The target is a phage tail assembly protein from Aliarcobacter, or possibly one domain of it: MKKNEVPTTVEKQEQQTQEVKKAVIPLPPFKEIELPYAGKTVKMRKPIVRDVKALANITNQEIKTYHLISNLTGLSMDEIDMLDYPDFSVLNKELESFL

The starting design is a minibinder of 89 residues: NQHQQQQKNKKYFKKMLKQFQQQHQQLPLTKKEFNFSKFLIGLFQRYFDYLEDAIENGRPDEDIQELEDDLQFLVNELTELFDSVKARQ

Backbone model:
């Protein structure tokens, strides 16, 4: 067990939202992104290096982008695959703006 | 000593960031390569800022090492991507 793991109901394995330790750093920003064709809103969290490490076994750049969006939004690969292209394009564009 | 090594590593990562930004501007990248390398460079810049802050504020060596390892991982990813572009010319 790690050094006296924090005894909260919210675990320290919080989905890559931890960036640089607990100095008075605000929580990582999430974007609410409106998908015009699906008529719904999706939350996308700020990427961290762990998100890129999760792509290590994927050689195709387009497939990497799909998995990255899936990890950041919580949408399944099937849900992303079912999006109209303009909605997918919005998610891809918003990923670029997070940087 | 550890502080000297950390400063040397910081200078290395700053140099690599500048080189990647230059290559991103100059190489004939496909749209997919351009978008993904832009993402990786942005993430690199953010983690480099974290490294500078961690060193300046005297954070534990373990924390600084984790940032350096993450930055080295990004160096490897960007190098592989840009080398593949150069090789196909």

The site centres on the target's loop residues K46, P47 and I48 and the helix that follows, where the nonpolar V49 and V52 lie near the positively charged K53. A loop from K22 to P28 and the end of the target chain, including F98 and L99, border this area.

The starting binder meets the site with helices 2 and 3. Its F39, L40, L43, F73 and L74 make nonpolar contacts, while its R46 and Y47 form hydrogen bonds to the backbone of target P47 and V49, respectively. Salt bridges join binder K32 to target E62 and binder D70 to target K53. All structures here are computed rather than measured, so every effect on binding is a prediction. Each step edits the best design so far.

## Step 1: L43R and R46Y

With L43R and R46Y in helix 2, the design ranks far worse than the start. Binder L43 originally rests against target I48 and V49, and R46 bonds to the target backbone, but the variant cannot be placed reliably. A charge in a nonpolar patch and the loss of arginine's hydrogen bond are both plausible causes.

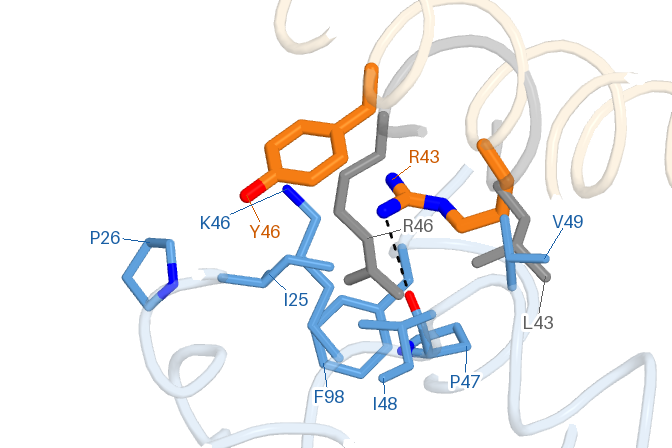
L43R and R46Y near target K46, P47, I48 and V49, with old side chains in gray, new ones in orange and target residues in blue. These views use one predicted model apiece and draw its polar contacts as dashes; a bond that most other predictions lack is treated as absent in the text.

## Step 2: F39M and F73Y

Together, F39M in helix 2 and F73Y in helix 3 are predicted to boost binding, and both are carried forward. Binder F39 contacts target P47, V52, L68 and L95, whereas the more flexible methionine lies against target L99. Binder Y73 retains target V52 and K53 but leaves V49, and binder F36 loses target Q61. These contacts do not readily explain the gain, and neither edit can be credited alone.

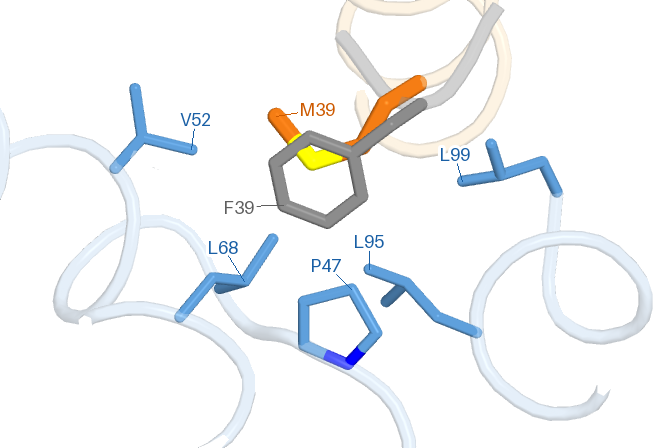
F39M among target P47, V52, L68, L95 and L99.

## Step 3: L43A

L43A makes the modelled interaction much weaker. In the best design so far, this helix 2 leucine sits against target I48; with alanine, no dependable bound arrangement emerges. A methyl group is probably too small to cover the nonpolar surface that leucine reaches.

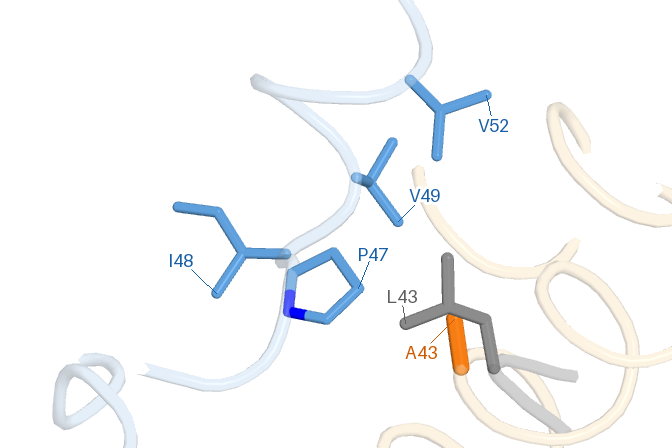
L43A beside target P47, I48, V49 and V52.

## Step 4: D63Y

Computed binding goes down with D63Y in helix 3. The aspartate only grazes target A23, and the larger tyrosine brushes A23, V24 and I25 without settling against them. Binder F36 regains target Q61, which does not make up the difference. The ring may add bulk without a snug fit, though the cause of the decline is unclear.

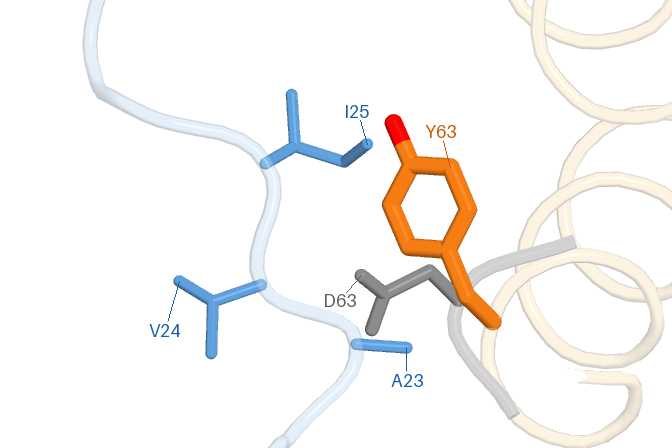
D63Y alongside target A23, V24 and I25.

## Step 5: L43I and D63A

Combining L43I with D63A leaves the ranking about the same, and neither is kept. Binder I43 preserves the contact with target I48 and adds P47, while the faint contact at binder position 63 moves from target A23 to V24. Binder Y50 also reaches target P26. Isoleucine, branched and the same size as leucine, appears to be an acceptable substitute, although the edits could offset each other.

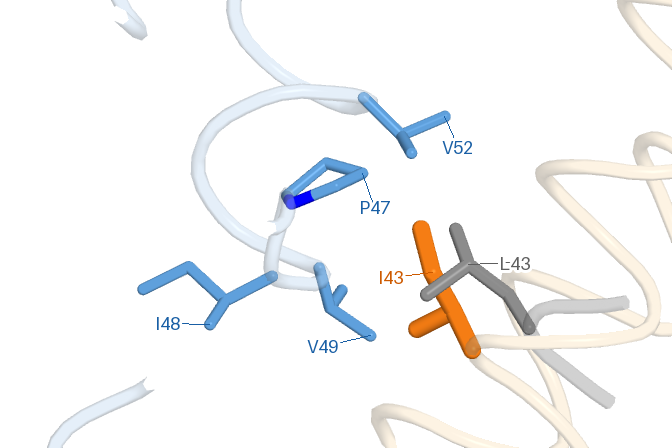
L43I with target P47, I48, V49 and V52.

## Step 6: R46Q and Y47M

The helix 2 edits R46Q and Y47M are predicted to diminish binding sharply. Beforehand, both binder residues form hydrogen bonds to the target backbone, and Y47 also lies against target I25 and V49. Afterwards, the binder's position is uncertain. Glutamine is shorter than arginine and methionine lacks tyrosine's ring and hydroxyl, so either could disrupt this anchoring.

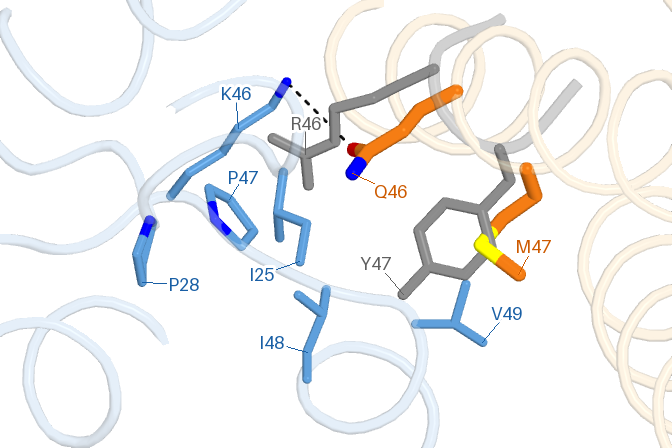
R46Q and Y47M near target I25, K46, P47 and V49.

## Step 7: Y50V and L67K

The design ranks worse with Y50V in helix 2 and L67K in helix 3. Both original side chains press against target I25, but neither replacement holds a lasting contact, and the binder shifts on the target. Valine probably lacks the reach, and charged lysine is a poor partner for isoleucine, though their separate effects are unknown.

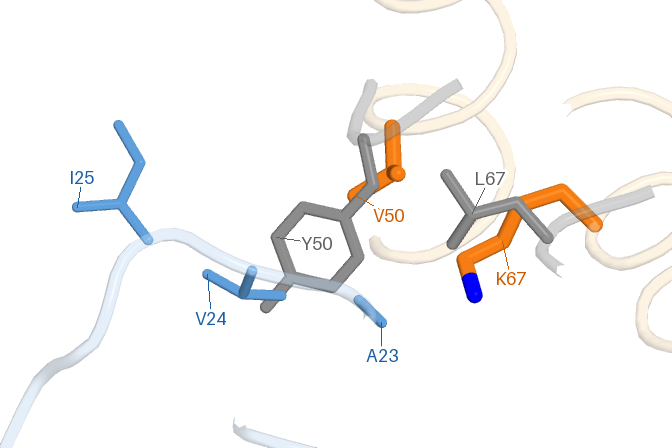
Y50V and L67K beside target A23, V24 and I25.

## Step 8: F36R and R59E

With F36R in helix 2 and R59E in the following loop, computed binding goes down steeply. Binder F36 leans on target L55 and K64, whereas arginine puts a positive charge near that lysine. Binder R59 only skims target A23; its replacement meets target V24, as does binder L67, and binder Y50 gains target P26. Charge repulsion may outweigh these additions, although R59E could also contribute to the loss.

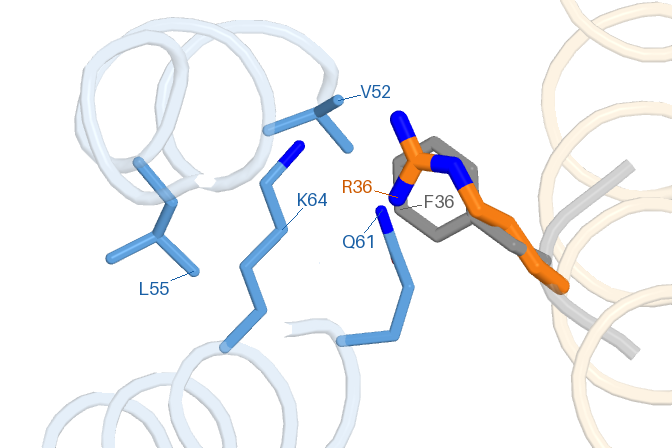
F36R among target V52, L55, Q61 and K64.

## Step 9: D70E

The modelled interaction gets stronger with D70E in helix 3, and this variant becomes the best design so far. Like aspartate, glutamate touches target V49 and forms a salt bridge with K53. The new contacts lie elsewhere: binder E66 with target I25, binder L67 with target V24, and binder Y73 with target V49. The extra methylene group may let the helix settle more favorably while preserving the charge pair.

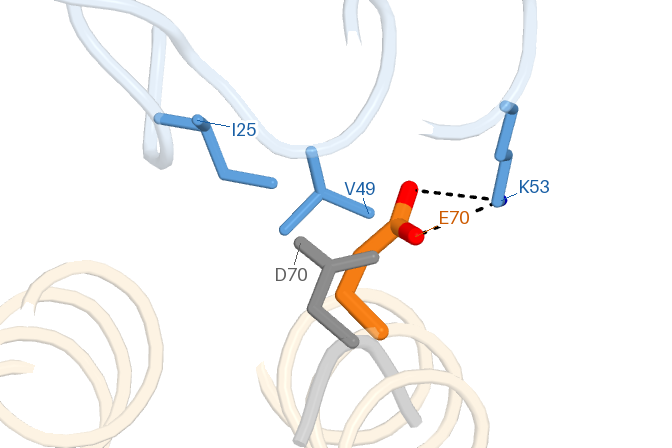
D70E with target I25, V49 and K53.

## Step 10: E66Y

E66Y, also in helix 3, leaves computed binding essentially unchanged and is not retained. The glutamate lies against target I25, while the tyrosine meets V24 instead. Binder F36 gains target L55, and binder Y73 loses target V49. The result looks like an exchange of contacts of similar value.

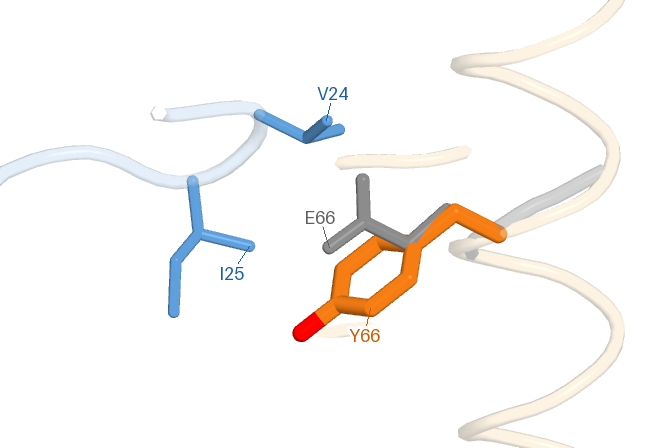
E66Y near target V24 and I25, with the old binder superimposed on the new pose.

## Step 11: R59K and E66D

R59K and E66D together are predicted to diminish binding. In the binder's loop, R59 rests on target V24, but lysine finds no stable partner. Binder E66 contacts target I25, whereas aspartate merely grazes V24. Binder D63 and L67 also lose target V24, and binder Y73 loses target V49. Since both edits preserve charge, side-chain length or shape probably matters at one or both positions.

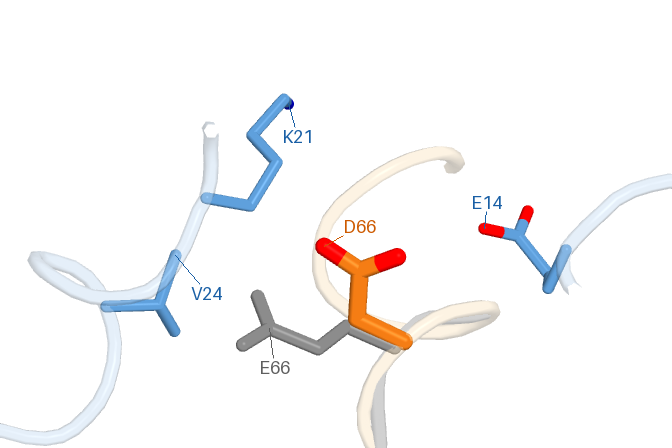
E66D near target E14, K21 and V24, with the old binder superimposed on the new pose.

## Step 12: L74W

The L74W variant ranks far worse. This helix 3 leucine sits against target V49, and tryptophan leaves the binder without a credible placement. Binder Y47, E70 and Y73 already surround the same valine, so there may be no room for a large double ring.

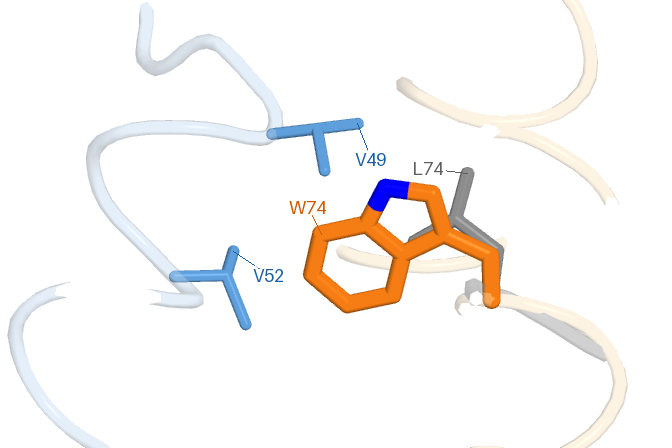
L74W beside target V49 and V52, with the variant superimposed on the earlier design's pose.

## Step 13: G42E and D61N

Computed binding goes up with G42E in helix 2 and D61N in helix 3, and both are carried forward. Binder G42 has no persistent target contact, and glutamate only brushes target F98. Binder position 61 makes no lasting contact in either form, so the interface explains little. Replacing glycine may steady the helix, but this step does not separate the two edits.

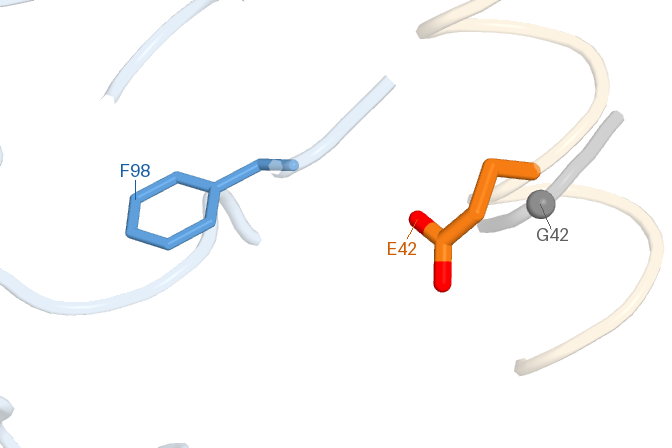
G42E near target F98.

## Step 14: E42G and R46Y

Pairing the reversal E42G with R46Y makes the modelled interaction far weaker. The light touch on target F98 disappears, and binder position 46 trades its hydrogen bond to the backbone of target P47 for contact with I25. Binder E66 moves from target I25 to V24, while binder R59 loses both target V24 and a hydrogen bond to the backbone of K22. Tyrosine may disturb the fit along this target loop, though the restored glycine could share responsibility.

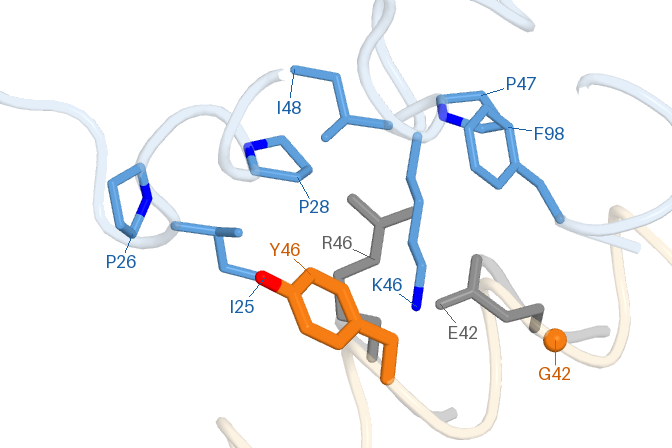
R46Y and E42G with target I25, K46, P47 and F98.

## Step 15: K38M

K38M in helix 2 is predicted to make little difference to binding, so lysine stays. Both side chains lie against target L99. The contact probably uses lysine's hydrocarbon stem, which methionine can mimic, and depends little on its charge.

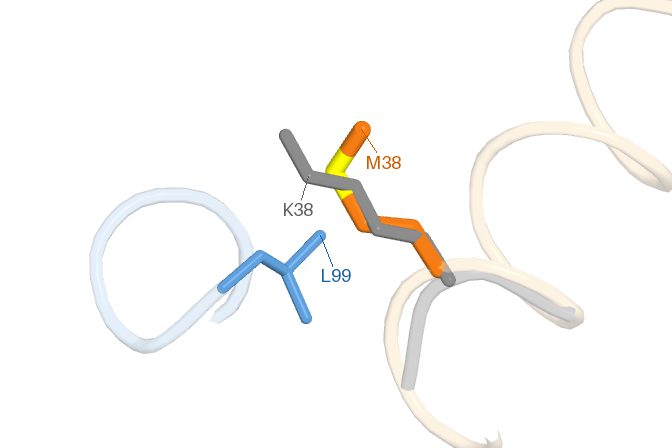
K38M beside target L99.

## Step 16: R46H and Y73K

With R46H and Y73K, the design ranks far worse. Binder R46 bonds to the backbone of target P47, and binder Y73 covers target V49 and K53, but the variant has no well-defined bound position. Histidine may be too short for the hydrogen bond, while lysine removes an aromatic surface and could repel target K53.

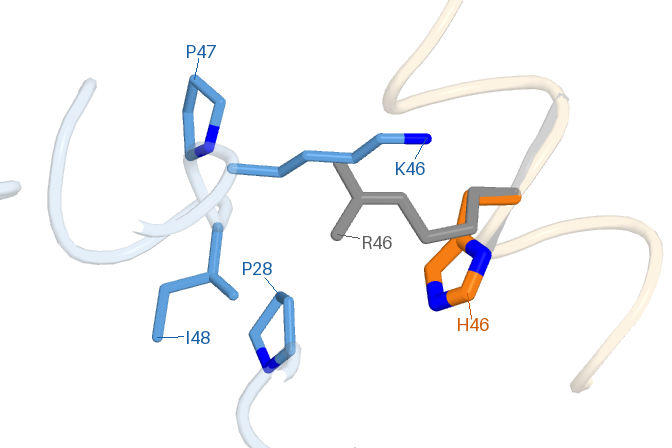
R46H near target P28, K46, P47 and I48, with the variant superimposed on the earlier design's pose.

## Step 17: L43M and A54L

L43M and A54L, both in helix 2, are predicted to diminish binding greatly. Binder L43 fits against target I48 and binder A54 just reaches target V24; the edited complex is too uncertain to assign contacts. Unbranched methionine may fit less well than leucine, or the larger residue at position 54 may crowd the target loop.

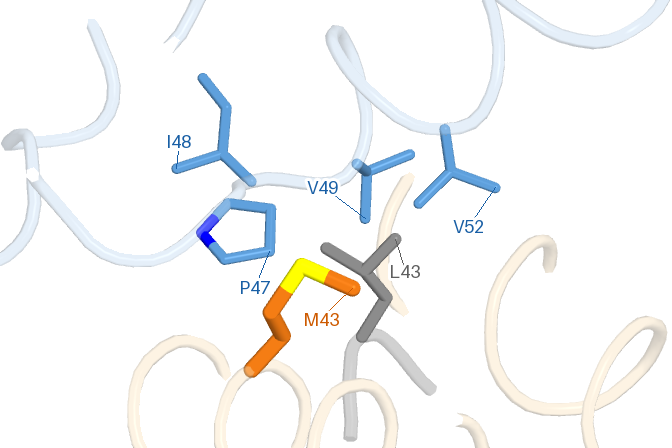
L43M among target P47, I48, V49 and V52.

## The final design and what the target favors

The best design overall comes from step 13, carries F39M, G42E, D61N, D70E and F73Y, and ranks far better than the start, with a confidently predicted interface. Its sequence is: NQHQQQQKNKKYFKKMLKQFQQQHQQLPLTKKEFNFSKMLIELFQRYFDYLEDAIENGRPNEDIQELEDELQYLVNELTELFDSVKARQ

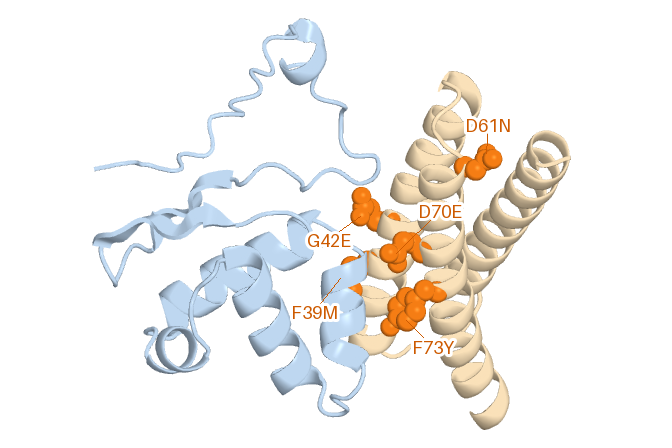
The whole final complex, with the target in pale blue, the binder in pale orange and side chains that differ from the start as orange spheres.

At the centre of the site, the predictions favor closely fitted nonpolar side chains flanked by hydrogen bonds. Binder position 43 suits leucine, or apparently isoleucine, against target I48, and position 74 suits leucine against target V49. Binder R46 and Y47 supply the bonds to the target backbone. Every variant lacking R46 ranks far worse, although each also carries a second edit. Near target K53, the preferred binder has glutamate at position 70 and an aromatic ring at 73, where tyrosine is favored jointly with M39.

On one flank, binder Y50, R59, D63, E66 and L67 hold the target loop around V24 and I25, where sufficient reach and nonpolar surface appear useful. On the other, binder N35, K38 and M39 meet target L99, with lysine or methionine serving about equally at 38. Binder E42 and N61 are favored as a pair despite little direct contact.

The predictions argue against alanine at binder position 43, tryptophan at 74 and tyrosine at 63. With less certainty, because the evidence comes from paired edits, they also discourage positive charges at binder positions 36, 43, 67 and 73, and shorter side chains at 50, 59 and 66.